Designing a minibinder for a cytochrome P460 domain protein

This site on a cytochrome P460 domain-containing protein from Bacteroidota mixes oily and polar chemistry. Its helical stretch carries leucines and a phenylalanine among arginines and an asparagine, and the nearby loops add a tyrosine and more charges. A binder has to cover the nonpolar surface without stranding polar groups away from water. All structures and outcomes here come from computation, with nothing measured.

Target sequence: MQTADHDAQITASLNGVAYSSDYKNWKIISITDKYDGGSMRVVYANDIMVKAIKSGTIPFPDGAKIVKAVWGKQKPDAEGIVRPGNFQNVQFMVKDGKKYQQTEGWGFAKFDGFGLKAYGKTSLFDRTCINCHRLLVPENDFVFNIPTKNK

Starting 65-residue binder: GSYEFDVLADNPDEAIKVALIQMLYFFDPDKFKTMDDATDYVEGLSDEEAKELAEKYDVTVTVIR

Predicted complex (target, then binder):
């Protein structure tokens, strides 16, 4: 079964952001162990997003995409190493300034569990996402996890 | 004490719900451990129930757009 055919069977988020497994081929820009949240997170960025990060381009251009994959954490092993636990969700940010004017040009989506069920019963989800992001990271075009630059 | 929020929303009813989600997540973290926990709770409220809760806790909302 082709991955693209499987992706097409997954119901898109209410705002039209579709699940795509293509992010697994993208560059990883961050890996974090969120101490307080009990999760491990991998952040992927497509080529457009990576180029914009490297050039310091803000706001990010249309077509820029960021995906955060979230896993639980296993109990530390005998050597104290913590490995990813169960897959929890994958979260998309897709830049399209015309389509997502109401949310600062970003389409937000979360796909929960192995069934990749799109989260949210109403538009409240993406309004909640943008309001938290605009509060915490307005200087980075509302994007967390941008790698630190030293020149 | 009161809670004051500036929110991006399409209408006042949505703005009240966004503000409640932020209030619950930030000020009752033992019950609402993630933003989605607060979102799930508030999505379960009618617009009328949300307004009553906001009034009870003196939540002031300014819509920005």
């Amino acid at each position: 079964m082709q991955t693209a055919d499987h992706d097409a069977q997954i119901t898109a988020s209410l705002n039209g952001v579709a699940y795509s497994s293509d992010y697994k081929n993208w560059k990883i820009i961050s890996i974090t162990d969120k101490y307080d949240g009990g999760s491990m997170r991998v952040v992927y960025a497509n080529d457009i997003m990576v180029k914009a990060i490297k050039s310091g381009t803000i706001p990010f251009p249309d077509g820029a995409k960021i995906v955060k994959a979230v896993w639980g954490k296993q109990k530390p092993d005998a050597e104290g190493i913590v490995r990813p636990g169960n897959f929890q969700n994958v979260q998309f940010m897709v830049k399209d300034g015309k389509k997502y004017q109401q949310t600062e040009g970003w389409g937000f989506a979360k796909f929960d569990g192995f069934g990749l069920k799109a989260y949210g019963k109403t538009s409240l989800f993406d309004r909640t996402c943008i309001n938290c992001h605009r509060l915490l990271v307005p200087e980075n075009d509302f994007v967390f996890n941008i790698p630190t630059k030293n020149k | 004490g009161s809670y004051e929020f500036d929110v991006l929303a399409d209408n006042p009813d949505e703005a009240i719900k966004v503000a409640l989600i932020q209030m619950l997540y930030f000020f009752d973290p033992d019950k609402f451990k993630t933003m989605d926990d607060a979102t799930d709770y508030v999505e379960g409220l009618s617009d009328e129930e949300a307004k009553e809760l906001a009034e009870k806790y003196d939540v002031t909302v300014t819509v920005i757009r």

Each step is compared with the parent sequence, meaning the best design up to that point. Mutations are always in the binder.

Step 1. L8V, in the first strand, is predicted to be harmless. Leucine lies against the target's E104 and I130, while the shorter valine touches R134 instead. Both make a backbone hydrogen bond to the target's N131, which may be why the swap is tolerated. The parent keeps L8.

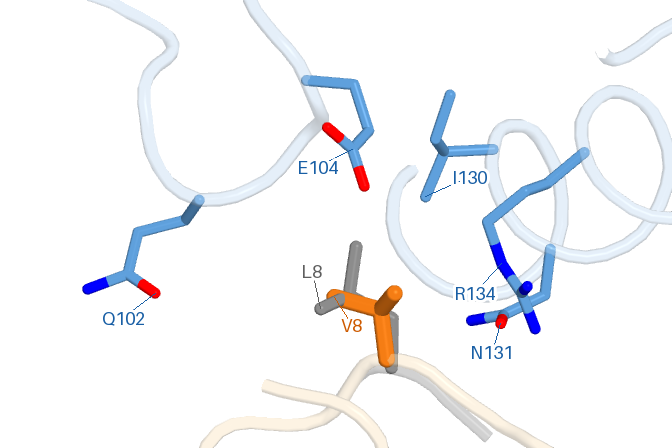
L8V near the target's E104, I130, N131 and R134, with the old side chain gray, the new one orange and target residues blue. The close-ups each come from a single predicted structure, whose polar contacts are dashed; the discussion ignores those that don't recur across predictions.

Step 2. With D10W, predicted affinity is lower. This loop aspartate forms a salt bridge with the target's R127, which a bulky, uncharged tryptophan cannot do. The variant has no reliable modelled placement, so the lost charge pair is only a likely cause. D10 stays.

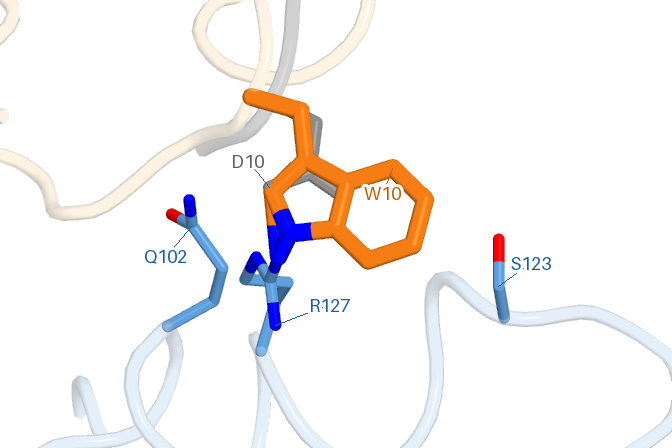
D10W with the target's Q102, S123 and R127.

Step 3. T39F, in the second helix, makes predicted binding much stronger. Threonine reaches only the target's Y119, whereas the phenyl ring also meets G120, L124, F125 and T128, apparently filling a largely nonpolar space. The binder's V18 and I21 gain contacts with the target's R127 and T128, respectively, though its E43 gives up a hydrogen bond to T122. This becomes the parent sequence.

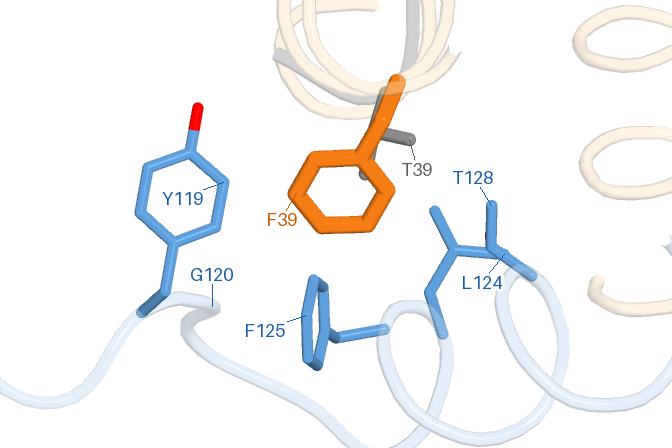
T39F with the target's Y119, G120, L124, F125 and T128.

Step 4. R65H leaves predicted affinity about the same. The terminal arginine only grazes the target's Q101, and histidine finds no lasting partner, so there seems little to lose here. R65 remains.

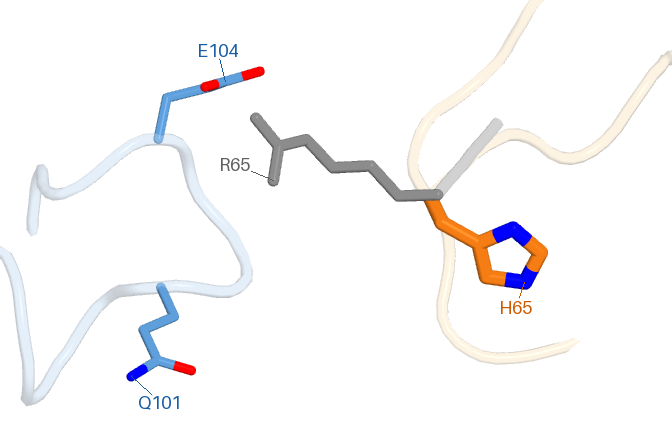
R65H with the target's Q101 and E104.

Step 5. G44E and I64R together are predicted to be harmless. The new glutamate in the second helix forms a salt bridge with the target's K121. In the second strand, isoleucine rests against the target's R134, which the like-charged arginine merely brushes. The effects could cancel, or both could be small. Neither mutation is kept.

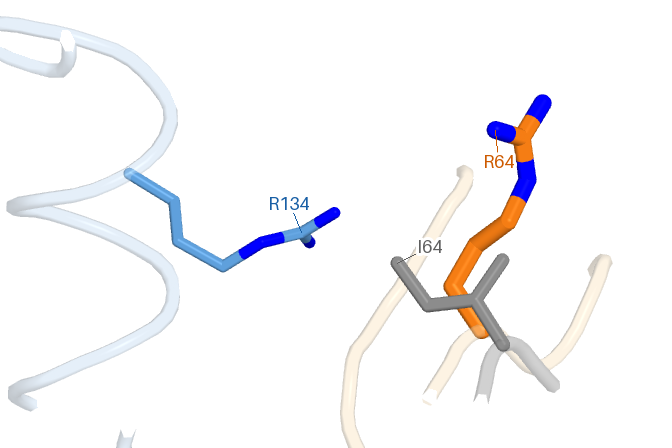
I64R beside the target's R134.

Step 6. I21N is predicted to destabilize the complex severely. From the first helix, isoleucine covers the target's L124 and T128, which the binder's F39 also touches. A polar amide is probably a poor fit in this hydrophobic cluster, although the variant's position is too uncertain to read contacts from. I21 stays.

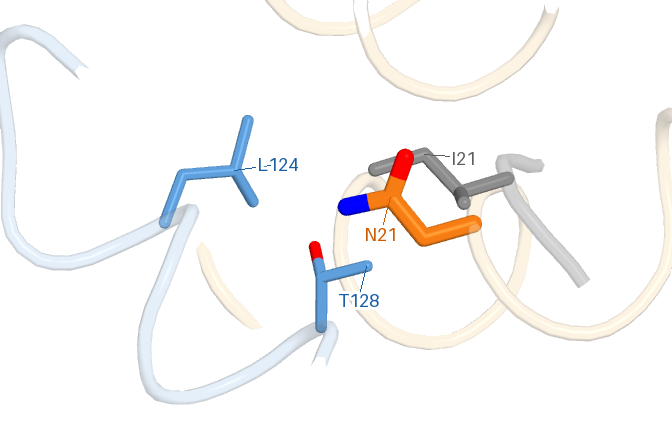
I21N, overlaid on the earlier design's pose, with the target's L124 and T128.

Step 7. Pairing L8M with F39L gives much weaker predicted binding. Methionine preserves the contacts of L8. Leucine at 39 still meets the target's Y119, F125 and T128 but loses G120 and L124, and the contacts that the binder's V18 and I21 gained in step 3 disappear. The missing ring is the likelier cause, though neither mutation is tested alone. Both are dropped.

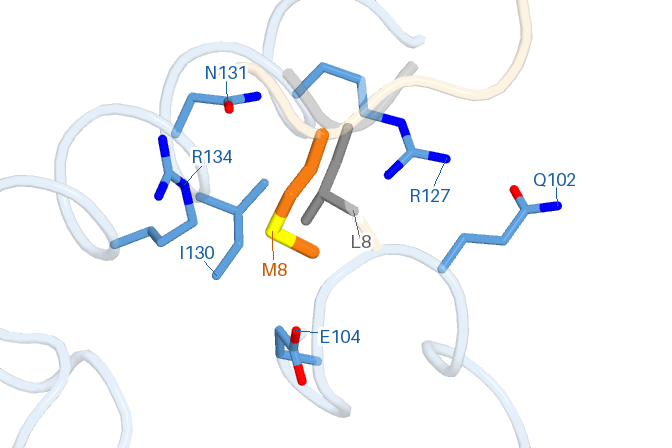
L8M with the target's Q102, E104, R127, I130, N131 and R134.

Step 8. L8P is predicted to be very harmful, and the variant cannot be placed with confidence. Leucine touches the target's E104, I130 and R134 and bonds to N131 through its backbone. Proline lacks a backbone NH and suits strands poorly, so it may disrupt the bond that valine and methionine both preserve. The parent is unchanged.

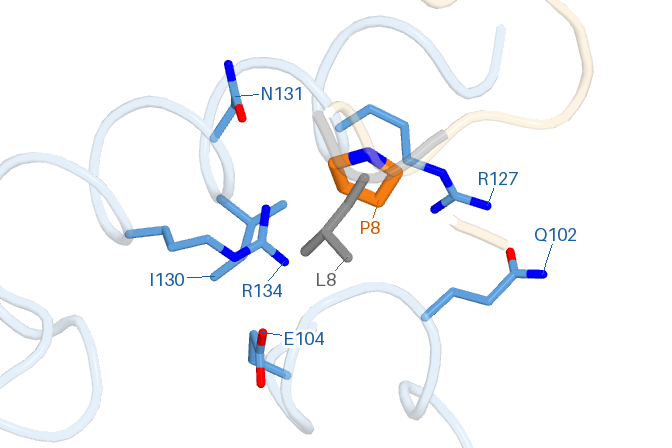
L8P with the target's Q102, E104, R127, I130, N131 and R134.

Step 9. When V7S is combined with F39M, predicted affinity is far lower. V7 only skims the target's N131, while F39 spans the patch from Y119 to T128. Flexible methionine may be a poor substitute for a flat ring, but serine could also weaken the strand, and there is no trustworthy pose to help separate them. Neither is adopted.

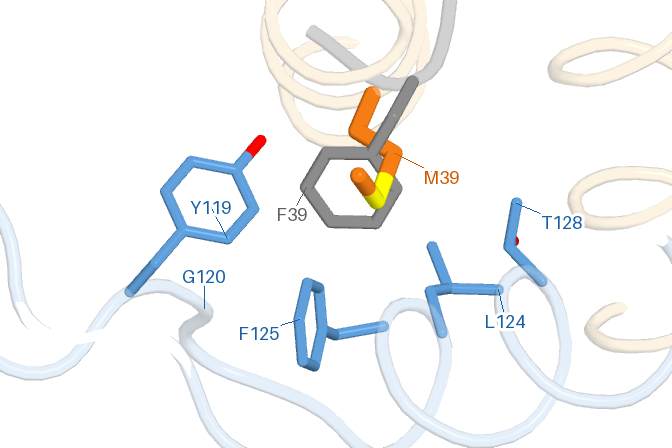
F39M with the target's Y119, G120, L124, F125 and T128.

Step 10. V18T, in the first helix, makes predicted binding much weaker. Valine touches the target's R127 and N131, and threonine retains only N131. The side chains are nearly the same shape, which suggests that a hydroxyl is costly where a methyl group lay against the target. V18 stays.

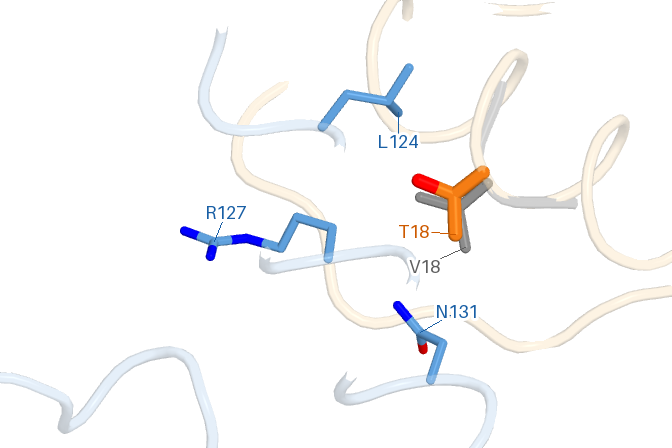
V18T with the target's L124, R127 and N131.

Step 11. P12R and G44E together are predicted to stabilize the complex. E44 again pairs with the target's K121, where glycine offered no contact. Neither proline nor arginine at 12, in the first helix, engages the target, so any effect there is presumably indirect. Since G44E also appears in the neutral step 5, the salt bridge cannot simply take the credit. Both mutations enter the parent sequence.

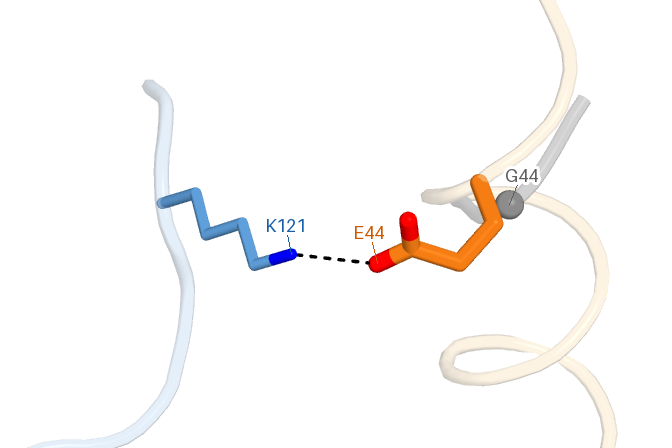
G44E beside the target's K121.

Step 12. V7I is predicted to be harmless. Valine lightly touches the target's N131 and R134, and isoleucine settles more fully against N131. Both are branched residues suited to a strand, and the extra carbon seems to add little. V7 remains.

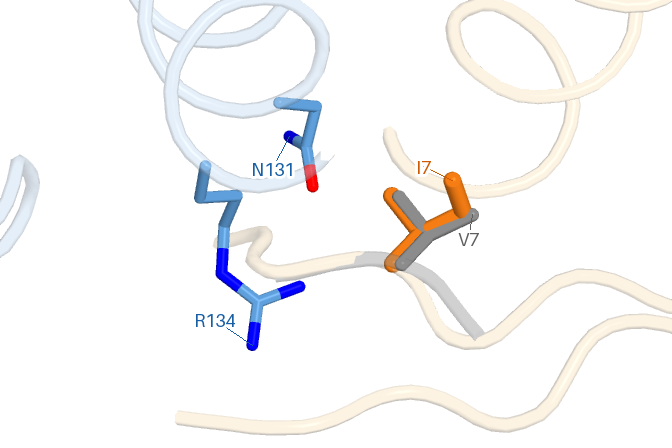
V7I with the target's N131 and R134.

Step 13. With D6P and L8Q, predicted affinity is much lower. Proline loses the backbone hydrogen bond from position 6 to the target's R134. Glutamine keeps the backbone bond to N131 and adds hydrogen bonds to R134 and the Q102 backbone, but gives up leucine's contact with E104 and I130. Either a distorted strand or lost nonpolar contact could be responsible. Both mutations are discarded.

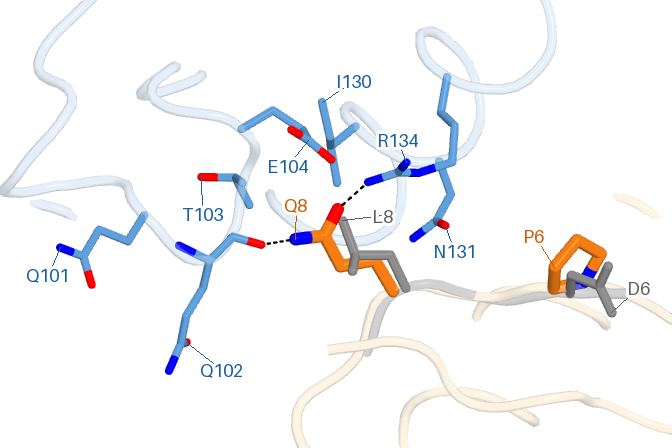
L8Q and D6P near the target's Q102, E104, I130, N131 and R134.

Step 14. I64R, now alone, leaves predicted binding essentially unchanged. In this parent, isoleucine is only at the fringe of the target's R134, and arginine makes no persistent contact. The position appears peripheral, and I64 stays.

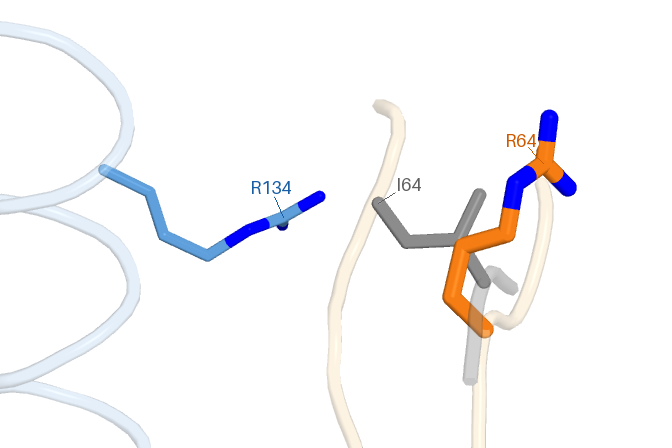
I64R near the target's R134.

Step 15. Q22L, in the first helix, is predicted to be helpful. Glutamine makes only glancing contact with the target's N131 and C132, while leucine nestles against both. The binder's V18 also gains contact with T128, and its F26 with L136. A nonpolar side chain plausibly seats this helix more snugly along the target's. L22 joins the parent sequence.

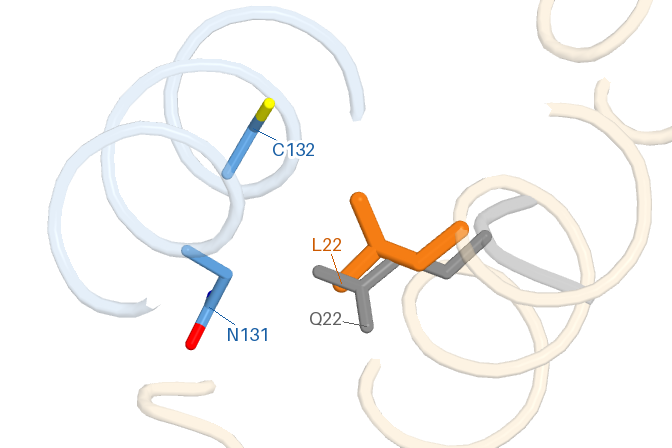
Q22L with the target's N131 and C132.

Step 16. V7I, tried on the new parent, makes no real difference to predicted affinity. Isoleucine again turns a faint touch on the target's N131 into fuller contact, evidently with little benefit. V7 is retained.

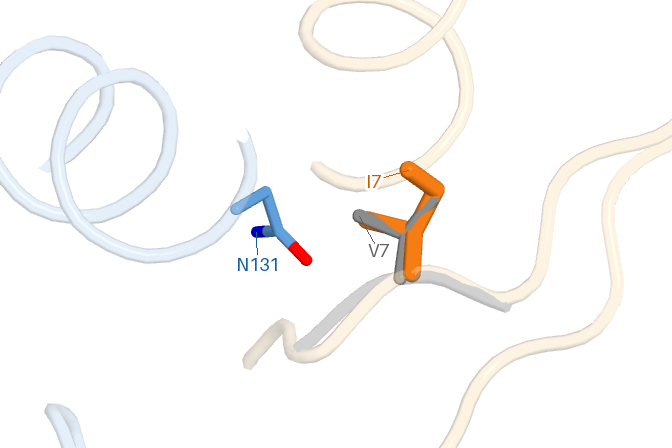
V7I beside the target's N131.

The best design is the one from step 15, carrying P12R, Q22L, T39F and G44E. Its predicted binding is far stronger than that of the start, and its interface is modelled with confidence.

Final binder: GSYEFDVLADNRDEAIKVALILMLYFFDPDKFKTMDDAFDYVEELSDEEAKELAEKYDVTVTVIR

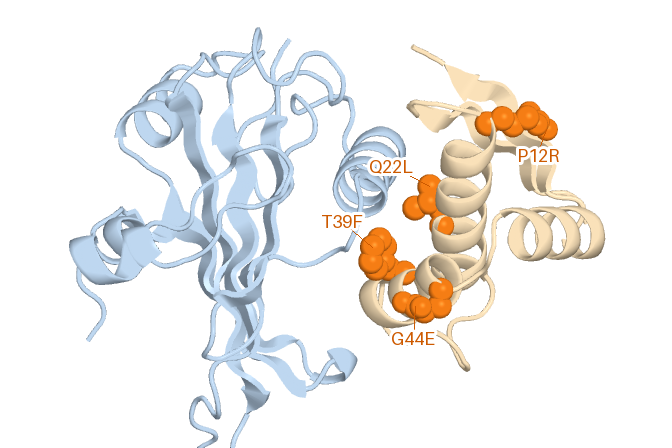
The final complex, with the target pale blue, the binder pale orange and side chains that differ from the start as orange spheres.

The predictions favor a nonpolar core against the target's helix and the loop before it. At binder position 39 they favor a broad aromatic ring spanning the target's Y119, G120, L124, F125 and T128. Beside it, the binder's V18, I21 and L22 supply aliphatic cover from L124 to C132, with F26 and M35 extending the modelled contact. Polar residues at 18, 21 and 22 are disfavored, even when similar in size.

Around that core, the predictions favor an intact first strand, with binder positions 6 and 8 making backbone hydrogen bonds to the target's R134 and N131. Leucine or valine serves at 8, and proline is best avoided in this strand. An acid at 10 facing the target's R127 is worth keeping. The binder's E14, D36 and E44 also pair with the target's R127, K110 and K121, respectively, though their individual value is untested. Positions 7, 64 and 65 tolerate the single mutations tried, although R65 reaches the target's Q101 and E104 in the final model. Above all, the predictions favor close nonpolar fit, and added polar bonds do not reliably make up for losing it.